A nanobody against the bacterial lipoprotein Pal

Near the end of one helix in Pal, the bacterial peptidoglycan-associated lipoprotein, sits a lysine with a long hydrocarbon stem and a positively charged tip. A valine and a leucine flank it, and just beyond them the chain enters a loop at a glycine.

The target sequence is MGTVYFPFNASDLTEEARATLAQNADYLARRPDTKVQIEGHCDNRGSTEYNLALGERRALSVKAYLVKLGVAPDRMEVISYGEERPADPDQSEEAFARNRRAEFKPLSP

The starting nanobody is EVQLVESGGGVVQPGGSLRLSCVASRIIFSETDMAWYRQTPGNQRDWLATIDTDGDTFYADSVKGRFTVSRDNAKNTVYLQMNSLRPEDTALYYCRDQLRGYWGQGTLVTVSS

Numbering is sequential along each chain and follows no antibody scheme. All structures and outcomes here are computed, and none has been tested by experiment. Each mutant is compared with the parent sequence, the best design up to that point.

The L99I mutant is predicted to be a stronger binder than the starting nanobody, which has no reliable modelled position on Pal. The edit moves a branch in a greasy CDR3 side chain closer to the backbone. Ile99 holds no consistent contact with the target, so contacts do not explain the gain. The edit is kept.

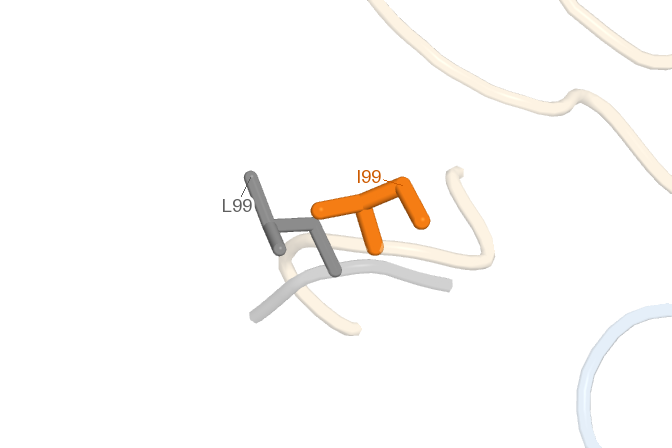
L99I is shown with the old side chain gray and the new one orange; target residues, blue in the close-ups, are too distant to appear here. Here and below, any dashes link polar atoms that lie close in one sampled model; a bond that most other predictions lack is treated as absent in the text.

For D33Y/R100S, the predicted affinity improves. In CDR1, Asp33 only grazes Pal's Lys68, whereas Tyr33 lies against both Val67 and Lys68, plausibly because a broad ring suits their hydrocarbon surfaces. Position 100 in CDR3 makes no lasting contact before or after, and framework Tyr37 gains a hydrogen bond to the backbone of Pal's Gly70. The credit cannot be divided between the edits, and both enter the parent sequence.

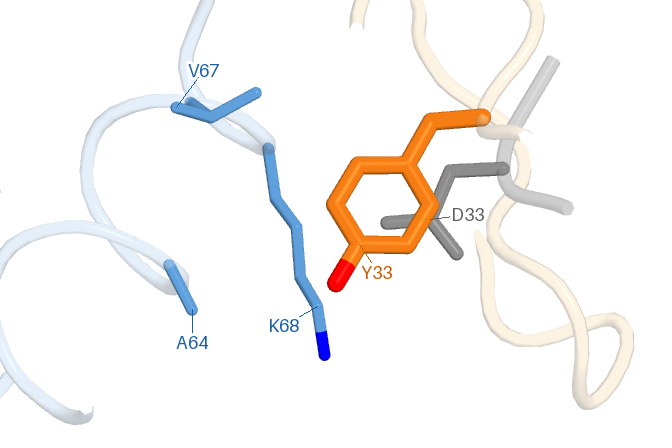
D33Y is shown beside Pal's Ala64, Val67 and Lys68.

Y33N produces much looser predicted binding than the parent sequence. A small polar amide replaces the ring that covers Pal's Val67 and Lys68, and the nanobody no longer has a well-defined placement. Tyr33 stays.

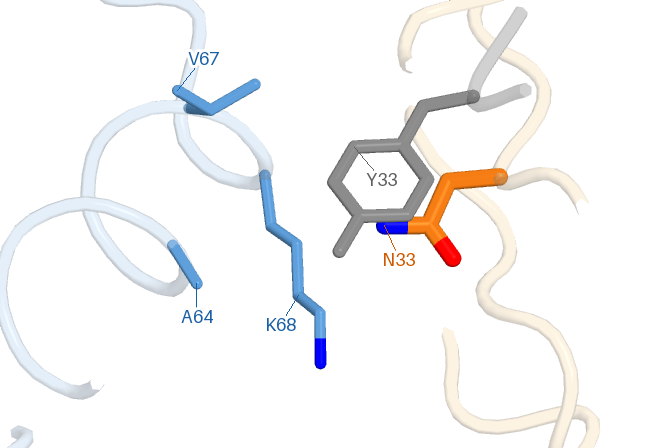
Y33N is shown with Ala64, Val67 and Lys68 of the target.

For Y33T, the computed result is a large loss relative to the parent sequence. Threonine has a hydroxyl, as tyrosine does, but probably lacks the reach to cover Pal's Val67 and Lys68. The docking becomes uncertain, and the edit is dropped.

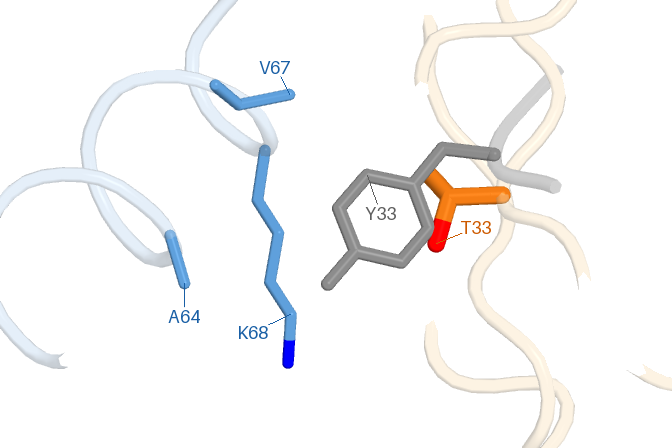
Y33T appears near Pal's Ala64, Val67 and Lys68.

With F58Y/I99D, modelled binding appears greatly diminished. In the parent sequence, Phe58 of CDR2 rests against Pal's Tyr65, Lys68 and Leu69, while Ile99 now brushes Val67 and Pro73. The edits bring a hydroxyl and a negative charge to largely nonpolar surfaces, and either could account for the loss of a dependable complex. Neither is kept.

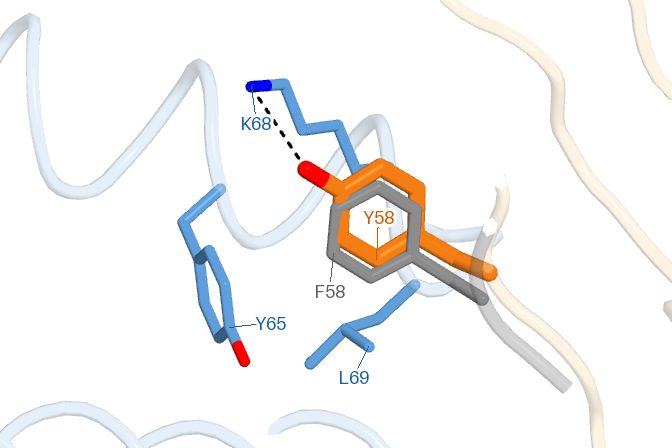
F58Y is shown with the target's Tyr65, Lys68 and Leu69.

The predicted effect of F58R/R96K is much weaker binding. Arginine at 58 would replace an aromatic contact with a positive charge close to Pal's Lys68. The CDR3 edit looks milder, since it preserves the charge of Arg96, which only skims Pal's Ala72. The mutant has no trustworthy placement to help separate the two effects, and it is set aside.

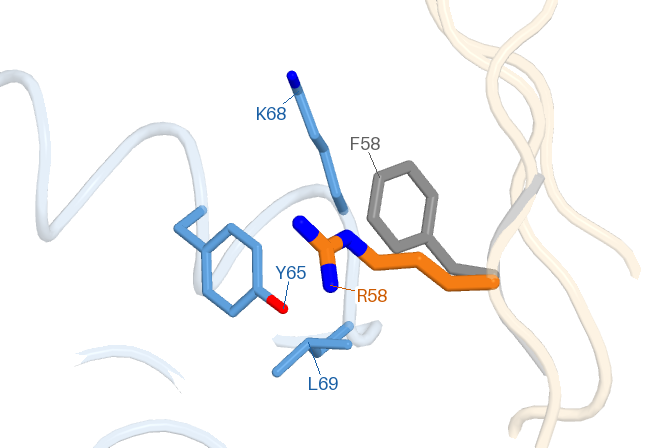
F58R, laid onto the earlier design's pose, is shown with Pal's Tyr65, Lys68 and Leu69.

Against the parent sequence, Y33V is expected to be a far weaker binder. Valine is hydrophobic but short, and no clear binding arrangement survives the loss of the ring against Pal's Val67 and Lys68. Greasiness alone seems insufficient here, so Tyr33 remains.

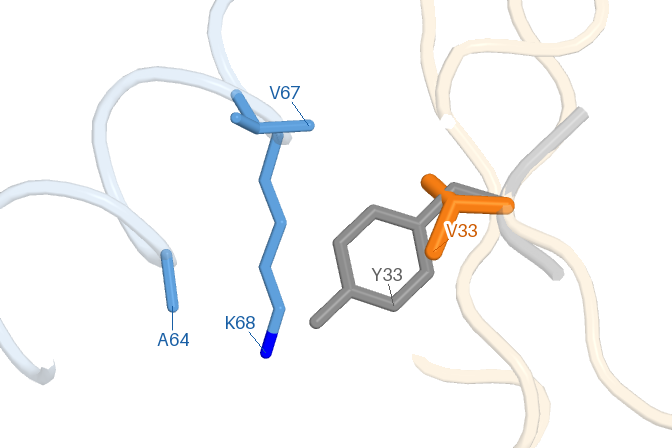
Y33V is shown alongside Pal's Ala64, Val67 and Lys68.

For Q98R, the predicted affinity declines sharply. Gln98 in CDR3 forms a hydrogen bond with the backbone of Pal's Val67. Arginine can donate hydrogen bonds too, but its extra length and charge may not fit where the neutral amide does. The complex becomes ill-defined, and Gln98 is retained.

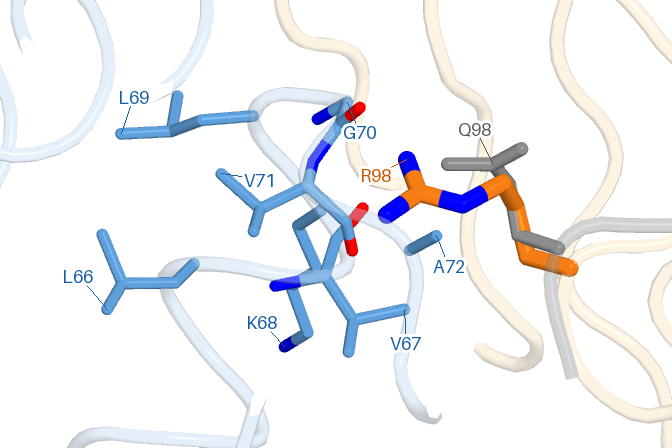
Q98R, laid onto the earlier design's pose, is shown with the target stretch from Leu66 to Ala72.

D52T gives much looser binding in the prediction. Asp52 in CDR2 lies against Pal's Lys68 and forms a salt bridge with it. Neutral threonine cannot supply that pairing, which probably explains why the nanobody finds no settled position. Asp52 stays.

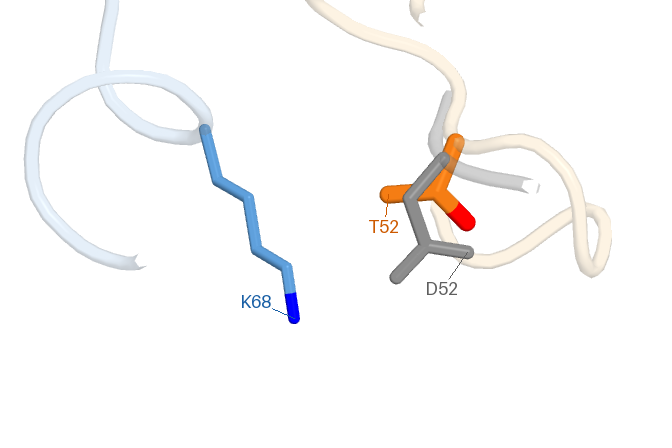
D52T is shown next to Pal's Lys68.

For R96M, the computed result is near parity with the parent sequence. Methionine gives up arginine's charge and its faint contact with Pal's Ala72, while the binder's Gln98 settles against Val67 and Gly70. These shifts bring no clear advantage, and the edit is not adopted.

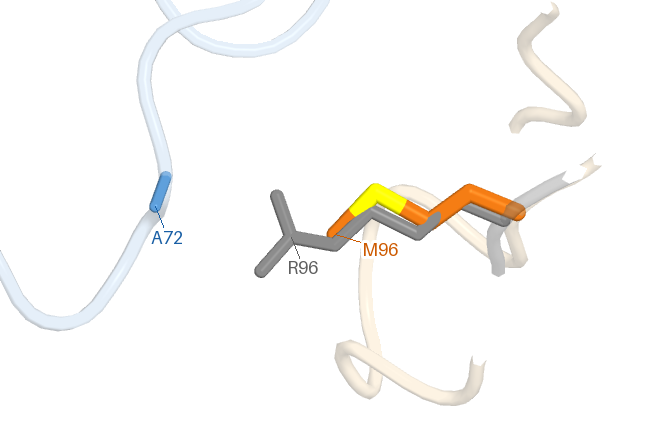
R96M is shown with Ala72 of the target.

In the presence of S100K, predicted binding appears essentially unaffected. Neither serine nor lysine holds a contact with Pal, which may be why the added length and charge are tolerated. The binder's Gln98 again leans on Pal's Val67, but the parent sequence keeps Ser100.

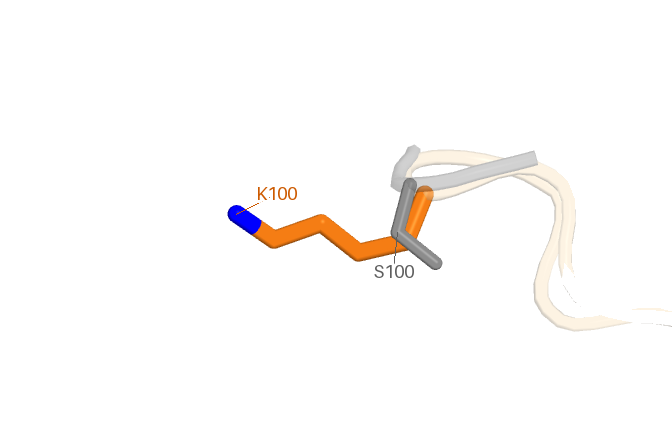
S100K is shown with no target residue near enough to draw.

The predicted effect of R96V is stronger binding. Valine loses the slight touch on Pal's Ala72 and makes no steady contact of its own, while Gln98 gains close contact with Pal's Val67. That contact also arises with R96M and S100K, so it cannot alone explain the improvement. A compact, branched residue may support the CDR3 loop better than a long, flexible one. Val96 joins the parent sequence.

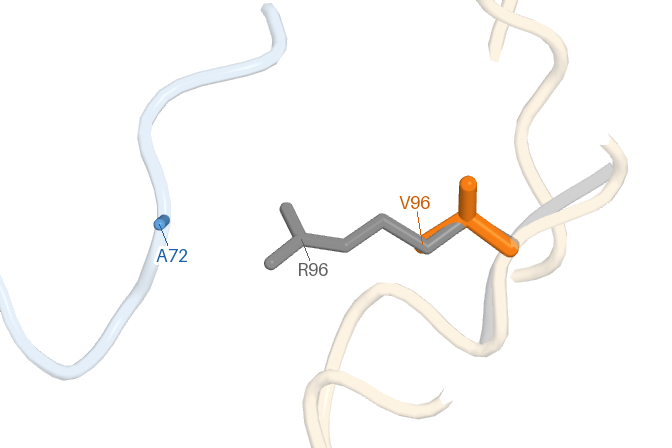
R96V is shown near Pal's Ala72.

Compared with this new parent sequence, I99F is modelled as a far weaker binder. Ile99 lightly touches Pal's Val67 and Pro73. Phe99 presses more fully on Val67, but the binder's Gln98 loses its own packing there. The ring may crowd its neighbour, a reminder that a closer contact at one position can cost the interface overall. Ile99 is retained.

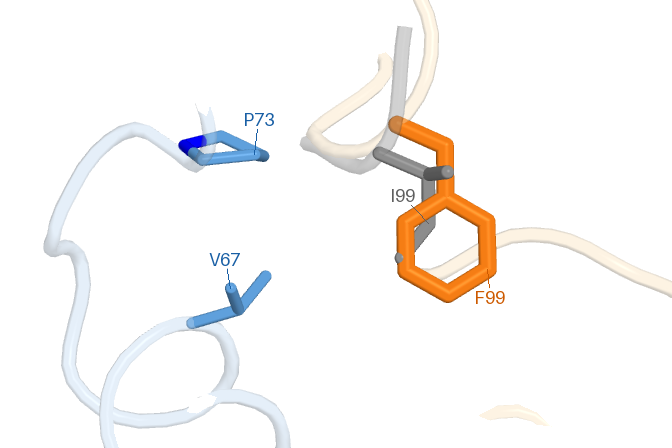
I99F is shown with Pal's Val67 and Pro73.

For Y33Q/T50P, the modelled affinity falls steeply. Glutamine removes the ring from Pal's Val67 and Lys68. In CDR2, Thr50 nestles against Lys68 and hydrogen-bonds to its backbone, whereas proline has no hydrogen-bond donor and could distort the binder's strand. Either edit might leave the docking unresolved, and both are discarded.

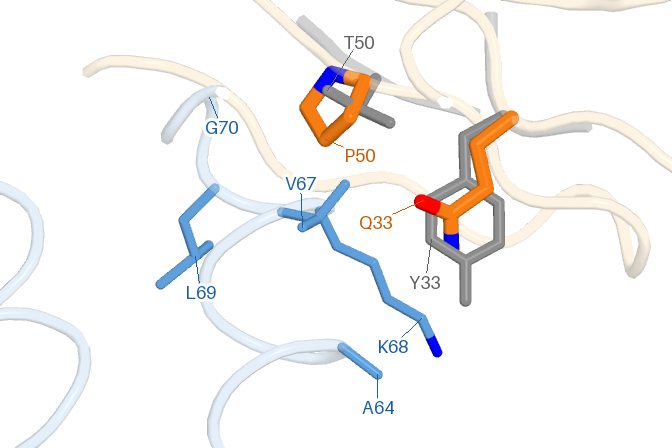
Y33Q/T50P, laid onto the earlier design's pose, is shown with Pal's Ala64 and Val67 through Gly70.

Y33F/S100D produces predicted binding about equivalent to that of the parent sequence. Phe33 covers Pal's Val67 and Lys68 as tyrosine does, and Asp100, like serine, makes no persistent contact. Unless the edits offset each other, the ring at 33 matters more than its hydroxyl. The parent sequence is unchanged.

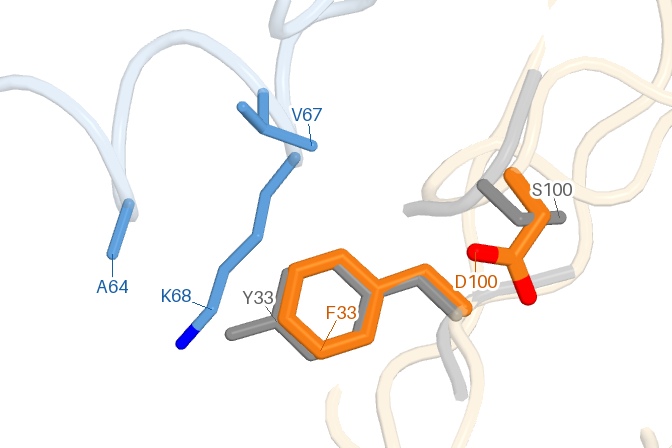
Y33F/S100D is shown with the target's Ala64, Val67 and Lys68.

For Y33R/D52N, the computed result is a heavy loss relative to the parent sequence. Arginine would put a positive charge where the ring meets Pal's Val67 and Lys68, and asparagine removes the negative charge that pairs with the same lysine. Both look unfavorable, though their shares are unknown. No credible complex emerges, and neither edit is kept.

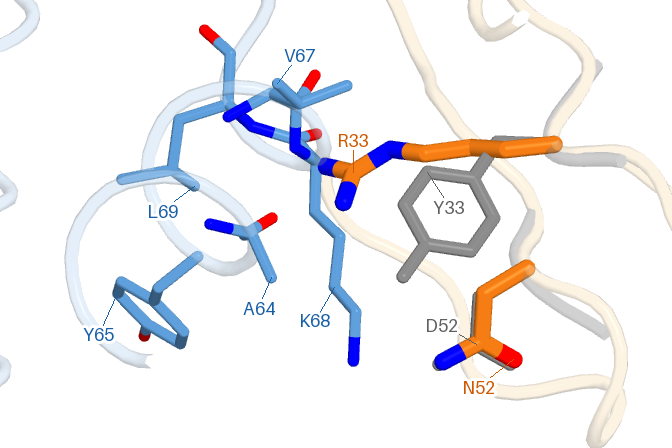
Y33R/D52N, laid onto the earlier design's pose, is shown with Pal's Ala64, Tyr65, Val67, Lys68 and Leu69.

The best design overall carries D33Y/R96V/L99I/R100S. It is predicted to bind far better than the starting nanobody, although confidence in its interface is only moderate.

Its sequence is EVQLVESGGGVVQPGGSLRLSCVASRIIFSETYMAWYRQTPGNQRDWLATIDTDGDTFYADSVKGRFTVSRDNAKNTVYLQMNSLRPEDTALYYCVDQISGYWGQGTLVTVSS

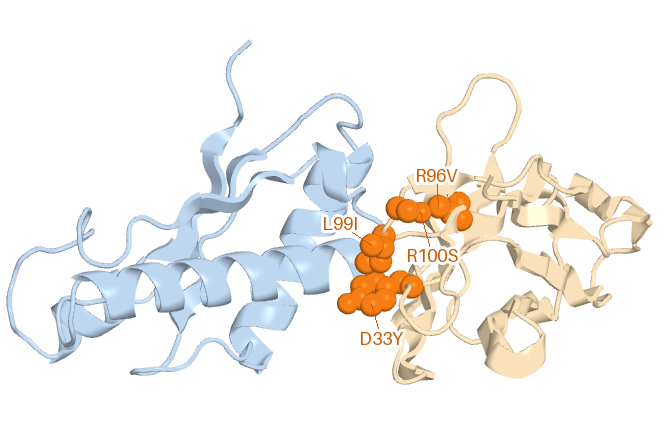
The final complex shows Pal in pale blue and the nanobody in pale orange, with side chains that differ from the start as orange spheres.

The predictions favor a binder that surrounds Pal's Lys68 and grips the helix end around it. That calls for an aromatic ring at binder position 33 against Val67 and Lys68, and an aspartate at 52 to pair with the lysine's charge. Gln98 and Thr50 bond to the backbone of Val67 and Lys68 respectively, while Phe58 covers Tyr65, Lys68 and Leu69, though positions 50 and 58 are changed only alongside other edits. The framework contributes too, with Trp47 against Pal's Leu69 and Gly70, and with Tyr37 and Gln44 bonding to the backbone of Gly70 and Ala29 respectively.

In CDR3, the predictions prefer valine at 96 and isoleucine at 99, while position 100 seems to tolerate either charge. They argue against small or nonaromatic side chains at 33, loss of the acid at 52, arginine at 98 and a bulky ring at 99.